The target was an HTH HARE-type domain-containing protein from Alphaproteobacteria.

Target sequence: MLRREERDRFEAATGFGGASGMKPAGEFHASVDYQSVRCHGREFRLGPIQAQVVRILHAAAKQGDPWQSGKAVLSQAGSRSLKMADVFKSKKDWPLLIESNGRGAYRLAGL

Starting nanobody, numbered sequentially along the chain: DVQLVESGGGLVQPGGSLRLSCAASESIFRGGNMAWYRQGPGEQRELVAVINHDGITVYADSVKGRFTISRDNAKNMVYLLMSNLRPEDTAVYYCNRLSYSPWGQGTQVTVSS

The predicted pose of the binder on its target:
Amino acid sequence: MLRREERDRFEAATGFGGASGMKPAGEFHASVDYQSVRCHGREFRLGPIQAQVVRILHAAAKQGDPWQSGKAVLSQAGSRSLKMADVFKSKKDWPLLIESNGRGAYRLAGL
Amino acid sequence: DVQLVESGGGLVQPGGSLRLSCAASESIFRGGNMAWYRQGPGEQRELVAVINHDGITVYADSVKGRFTISRDNAKNMVYLLMSNLRPEDTAVYYCNRLSYSPWGQGTQVTVSS
């Protein structure tokens, strides 16, 4: 069961119904090892550390607590870098996959 | 208490240019990656461009090379410069944060001879 950004919460909160009050549903699919991920119409082939980051953030989103400390996630994933941008620099489209609040917290985009 | 205001739309001939602006409240602007979406007549709203806090951008294939998203962090503004416009770009354009639900009213862009 994949909890999508089309979730009842933001759909119910808009008040205008239809297109003007709701974001389009985001697409998120991941392979079992998270090394192949599809999000917002893009395919991502992830390295082992990148895949672990996405796995951790996906688990957090499924538990209803999507915003996670970047430093904590990167440490748990086994990264030597403490910068999310460094870990994902090989994936130019990563802003479609991972969202930042500008203050060190990260989530899967749209989840 | 207006959260998102899009502006700058209008009627333009094919091949023309427009610059859209989006004023966002600080909490929306700083709360995630900013984006432009569009919705054509009878169509689903689609993602057009994304920009993160560091200025890294992503574009839909249909607009790559013609549209440029930018942001002014000091003014909480997001822009979409649209060049070489085509009739297929006719739509209501919306800005938003990727994870934010409420939408603004949008700004109409009509590309017609």

All structures and changes in binding reported here were computed, and none was measured.

The first variant combined V50I and I56L in CDR2 with S99D in CDR3. In the parent, V50 packed on target L96, I56 lay against target W94 and P95, and S99 hydrogen-bonded to target E99. The substitutions were predicted to weaken the interaction greatly. No reliable pose emerged. Placing aspartate beside the target glutamate may have caused repulsion, although the CDR2 changes could also have contributed.

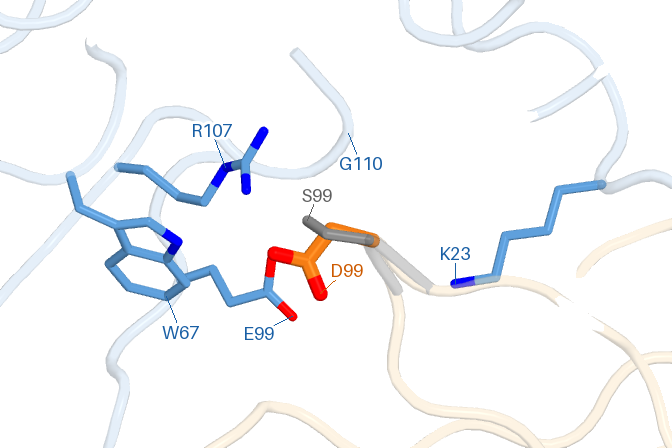
S99D overlaid on the parent's pose near target K23, E99 and R107, with the old side chain gray, the new one orange and target residues blue. Dashes in these pictures mark polar contacts in a single prediction; only those that persist from model to model count as bonds in the text.

N52Y replaced a CDR2 asparagine that rested on target P95. With this substitution, predicted binding fell sharply, and the complex could not be modelled with confidence. The tyrosine ring was probably too large for the space beside this target helix.

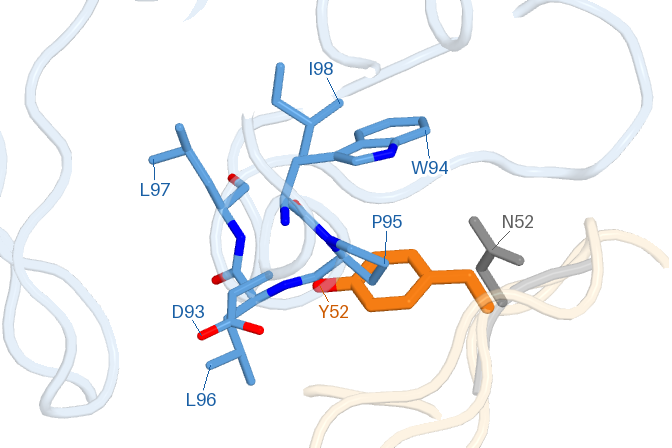
N52Y overlaid on the parent's pose beside target W94, P95 and L96.

H53Y, Y59E and L98Y were evaluated together. H53 had hydrogen-bonded to the backbone of target S100 and packed along target S100 to G102, Y59 had made a backbone hydrogen bond to target R42, and L98 had only grazed target P95, E99 and A109. This variant was predicted to bind more weakly than the parent. In a shifted pose, Y53 retained only target G102, E59 had no stable partner, and Y98 packed on target H40, L96 and A109. The added packing apparently did not offset the lost hydrogen bonds.

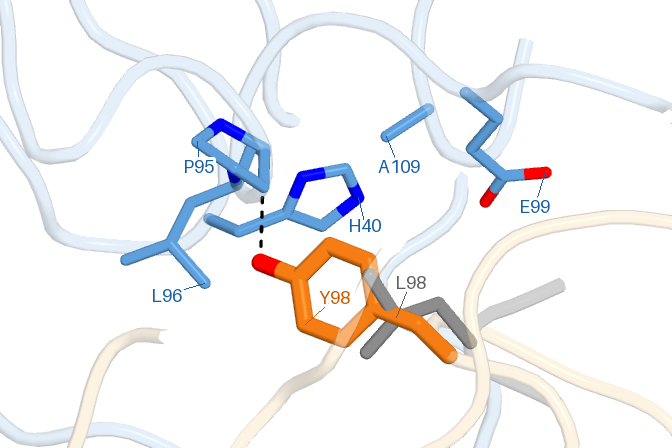
L98Y near target H40, L96 and A109, with the parent overlaid on the new pose.

Another variant joined I56P, R97K and L98Y. I56 had packed on target W94 and P95, while R97 and L98 had lightly touched target E99, with L98 also brushing target P95 and A109. The combination made for a much worse predicted binder, with no dependable pose. Proline may have distorted CDR2, but its effect was not isolated.

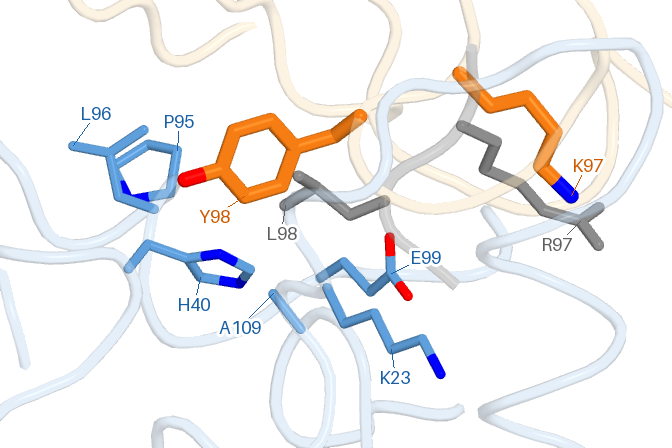
L98Y and R97K near target H40, L96 and E99.

G32I added a branched side chain to a CDR1 position in slight contact with target E99 and S100. The substitution weakened the computed interaction. The pose moved, yet isoleucine touched the same residues just as lightly. The contacts did not explain the loss, and the loop may have needed glycine's flexibility.

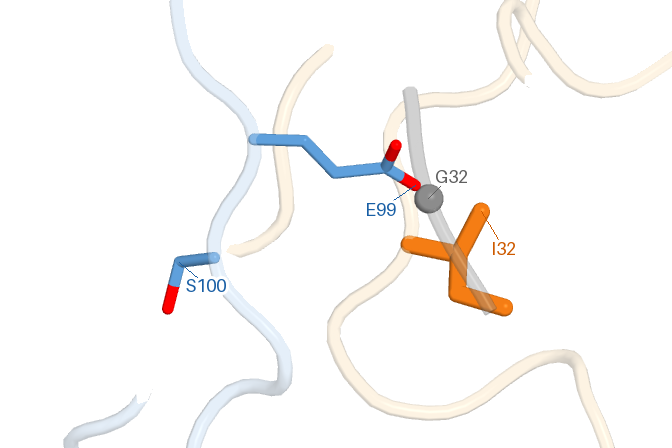
G32I beside target E99 and S100.

F29P, R30S and H53N were introduced together. F29 had no persistent contact, R30 sat near the like-charged target R103, and H53 engaged target S100 to G102. With these changes, modelled binding weakened. The binder shifted, P29 made no lasting contact, S30 brushed target N101 and G102, and N53 only grazed target G102. Losing the histidine's contacts, or stiffening CDR1 with proline, may have outweighed any relief of repulsion.

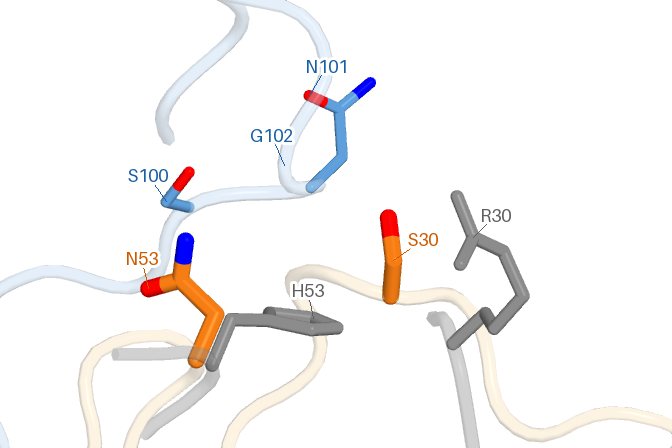
R30S and H53N near target S100, N101 and G102, with the parent overlaid on the new pose.

I56E and S99T altered the isoleucine on target W94 and P95 and the serine bonded to target E99. This variant was predicted to bind more strongly and became the parent. In an adjusted pose, E56 both packed on and hydrogen-bonded to target W94, while T99 kept the bond to target E99 and added packing on target G110. Glutamate can accept a hydrogen bond from an indole, and threonine adds a methyl while preserving the hydroxyl, so either could have accounted for the gain.

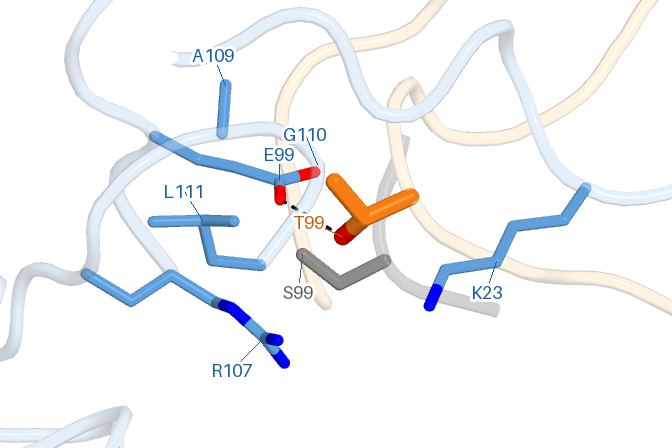
S99T among target E99, A109 and G110.

V58T and T99D came next. V58 in CDR2 had packed on target D93, P95 and L96, and T99 had engaged target E99 and G110. The pair made for a far poorer binder in the prediction. After the pose shifted, T58 hydrogen-bonded to target D93 and packed on target F16, D93 and L96, while D99 bonded to target H40 and the target G110 backbone. However, position 99 no longer reached target E99, N52 left target P95, and L98 left target A109. The new polar bonds seemed a poor exchange for these contacts.

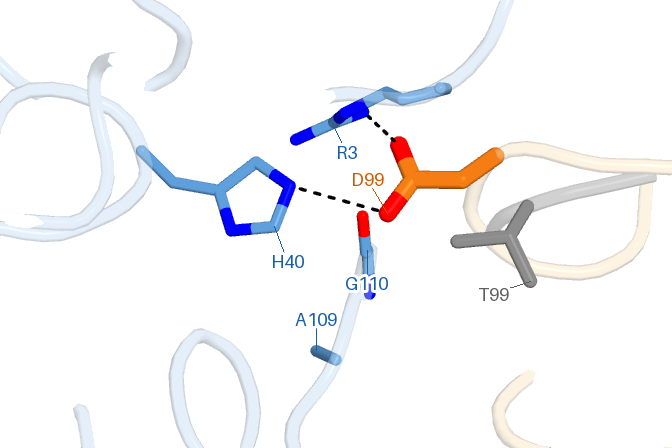
T99D near target H40, A109 and G110, with the parent overlaid on the new pose.

T99M alone removed the hydroxyl bonded to target E99 from the residue lying against target G110. It reduced the predicted strength of the interaction. Methionine packed on target P24, H40 and G110 in an altered pose, R97 gained a salt bridge with target E99, and L98 lost target H40. This suggested that a small hydrogen-bond donor suited position 99 better than a long nonpolar chain.

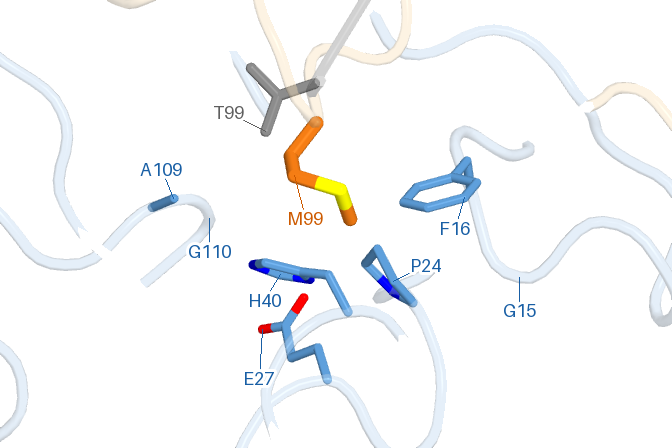
T99M near target P24, H40 and G110.

Y100R replaced a CDR3 tyrosine in marginal contact with target F16. With arginine there, predicted binding improved, and the substitution was carried forward. The pose changed, but R100 only skimmed target A25, so direct contacts offered no clear explanation.

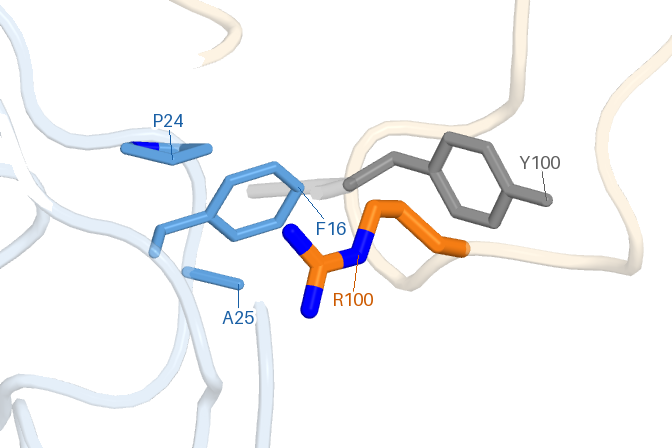
Y100R near target F16, P24 and A25.

V50L and L98R were then evaluated. In this parent, V50 packed on target P95 and L96, and L98 was seated against target H40, L96, E99 and A109. The variant was expected to bind far more weakly and gave no trustworthy pose. A larger side chain at 50 or a charge at 98 could have disrupted the packing around target L96.

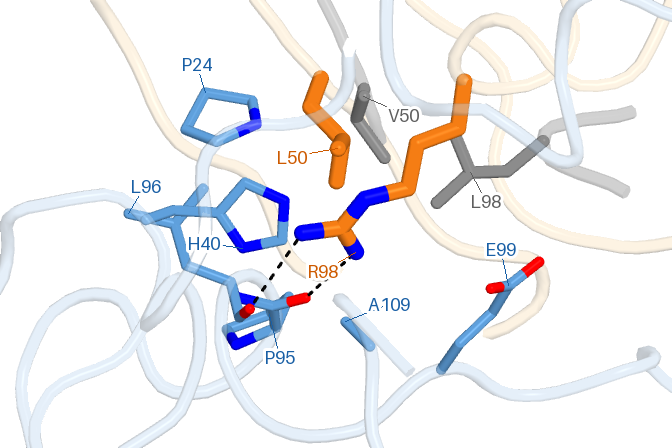
L98R and V50L near target H40, P95, L96 and A109.

R30S returned, now with M34L and S101G. R30 still lay near target R103, whereas M34 and S101 had no consistent target contacts. The set made for a better predicted binder, which became the parent. S30 lightly touched target N101, and L34 and G101 stayed out of steady contact. Relief of repulsion between the arginines was a plausible cause, though indirect effects of the other substitutions were not excluded. If so, the accompanying changes had masked that benefit in the earlier R30S variant.

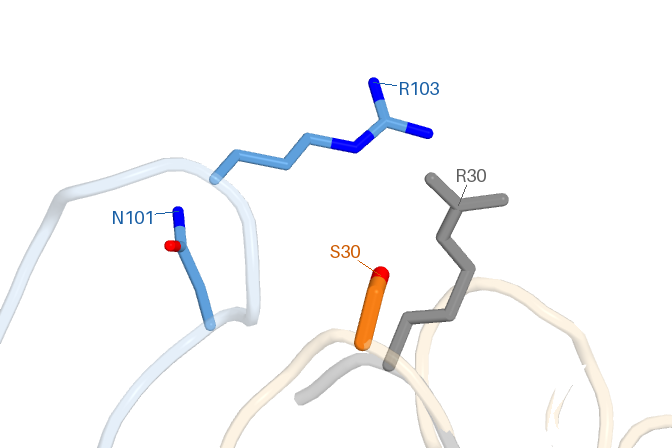
R30S near target N101 and R103.

Y59W, L98K and R100F were combined. Y59 had brushed target M22, L98 had packed on target H40, L96, E99 and A109, and R100 had grazed target P24 and A25. The substitutions severely weakened the modelled interaction, leaving no credible pose. Burial of a charge at 98 was again a possible cause, as was loss of the favorable R100.

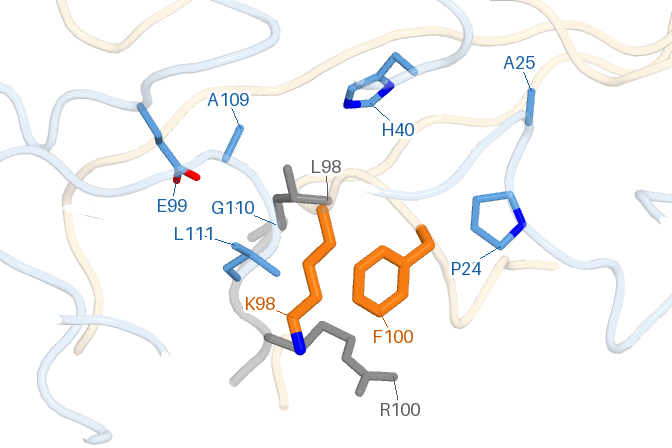
L98K and R100F near target P24, A25, H40 and A109.

S30Y enlarged the serine that lightly touched target N101. With tyrosine, predicted binding held about steady, and the parent was retained. Y30 packed on target R103, as aromatic rings often do on arginine, without evident benefit. The position appeared to tolerate neutral residues of quite different sizes.

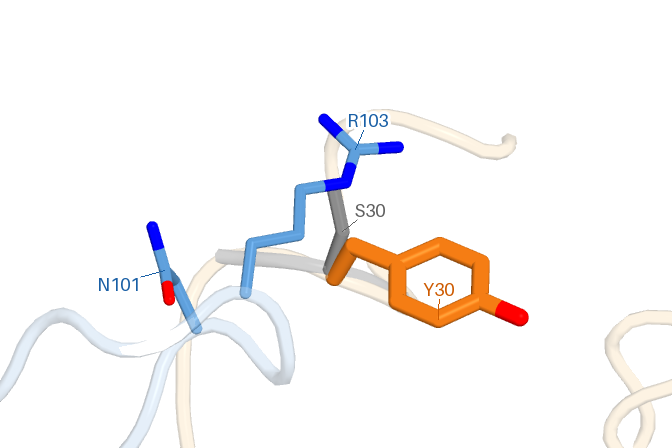
S30Y beside target N101 and R103.

N33Q, E56V and V58F were evaluated as a set. N33 in CDR1 had hydrogen-bonded to the backbone of target P95, I98 and S100 and, through its own backbone, to target E99. E56 had bonded to target W94, and V58 had packed on target M22, D93, P95 and L96. This variant was predicted to bind much more weakly, and its placement was uncertain. A longer amide may have misaligned the bonds at 33, valine could not replace the bond at 56, and phenylalanine may have crowded 58.

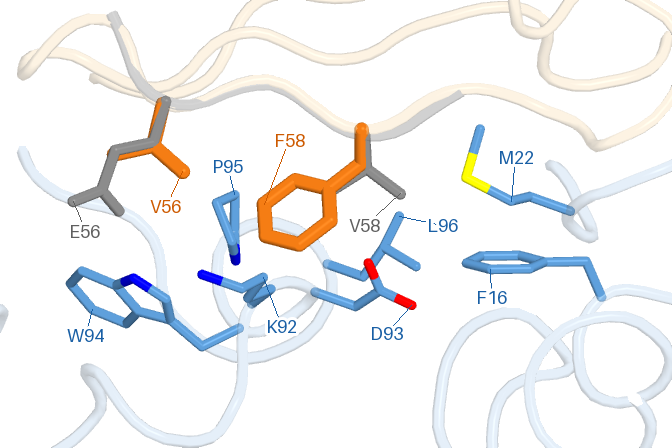
V58F and E56V overlaid on the parent's pose near target M22, W94, P95 and L96.

E26P, G31L and E56T changed a CDR1 glutamate salt-bridged to target R103, a glycine grazing target W67, and the glutamate bonded to target W94. They made for a much worse computed binder. P26 had no stable contact, L31 brushed target E99, and T56 packed on target P95 instead of W94. V50 lost target P95, L98 lost target E99, and T99 lost its backbone bond to that glutamate, while K64 approached the like-charged target K92. Removing the polar anchors probably loosened the wider interface.

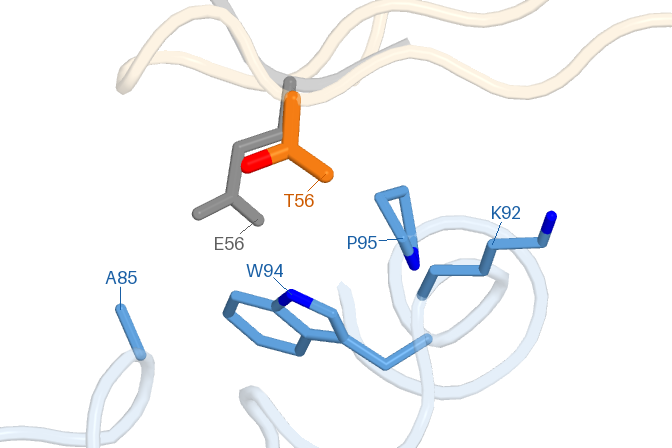
E56T near target K92, W94 and P95.

S30A and L98K replaced the serine brushing target N101 and the leucine packed on target H40, L96, E99 and A109. The pair was predicted to weaken the interaction drastically, and no convincing pose was found. Because position 30 had tolerated tyrosine, lysine at the largely nonpolar site of 98 was the likelier cause, although it was never tested alone.

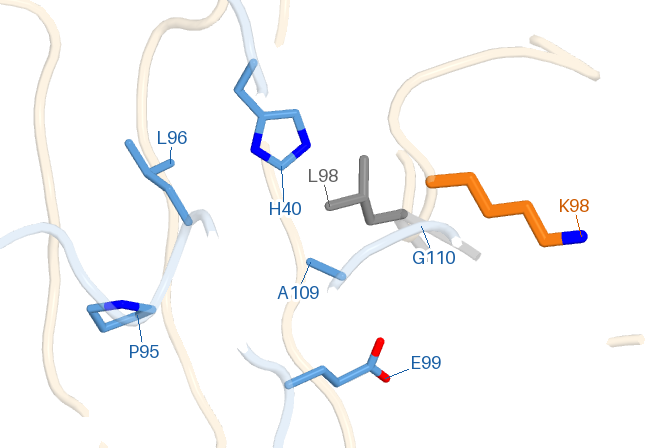
L98K among target H40, L96, E99 and A109.

The best design carried R30S, M34L, I56E, S99T, Y100R and S101G. It was predicted to bind far better than the starting nanobody, through a confidently modelled interface.

Final sequence: DVQLVESGGGLVQPGGSLRLSCAASESIFSGGNLAWYRQGPGEQRELVAVINHDGETVYADSVKGRFTISRDNAKNMVYLLMSNLRPEDTAVYYCNRLTRGPWGQGTQVTVSS

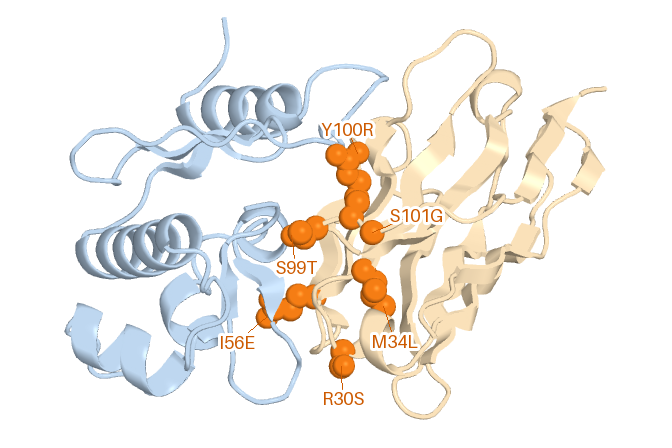
The final complex, with the target pale blue, the binder pale orange and side chains differing from the start shown as orange spheres.

Overall, the predictions favored compact side chains around the target's W94 to L96 helix, namely binder V50, N52 and V58, with a nonpolar L98 against target H40, L96 and A109. Polar anchoring came from N33 on the target backbone, E56 on target W94, E26 on target R103 and the small hydroxyl-bearing T99 on target E99. Binder H53 and the framework residues Y37 and L47 supplied further packing. Arginine was preferred to tyrosine at binder position 100 for unclear reasons, and the best design had a neutral residue at 30.

Single substitutions argued against tyrosine at binder position 52, isoleucine at 32 and methionine at 99. Evidence from combined substitutions, which was less certain, argued against a positive charge at 98, aspartate at 99, added bulk at 50 or 58, and replacement of H53 or the polar anchors.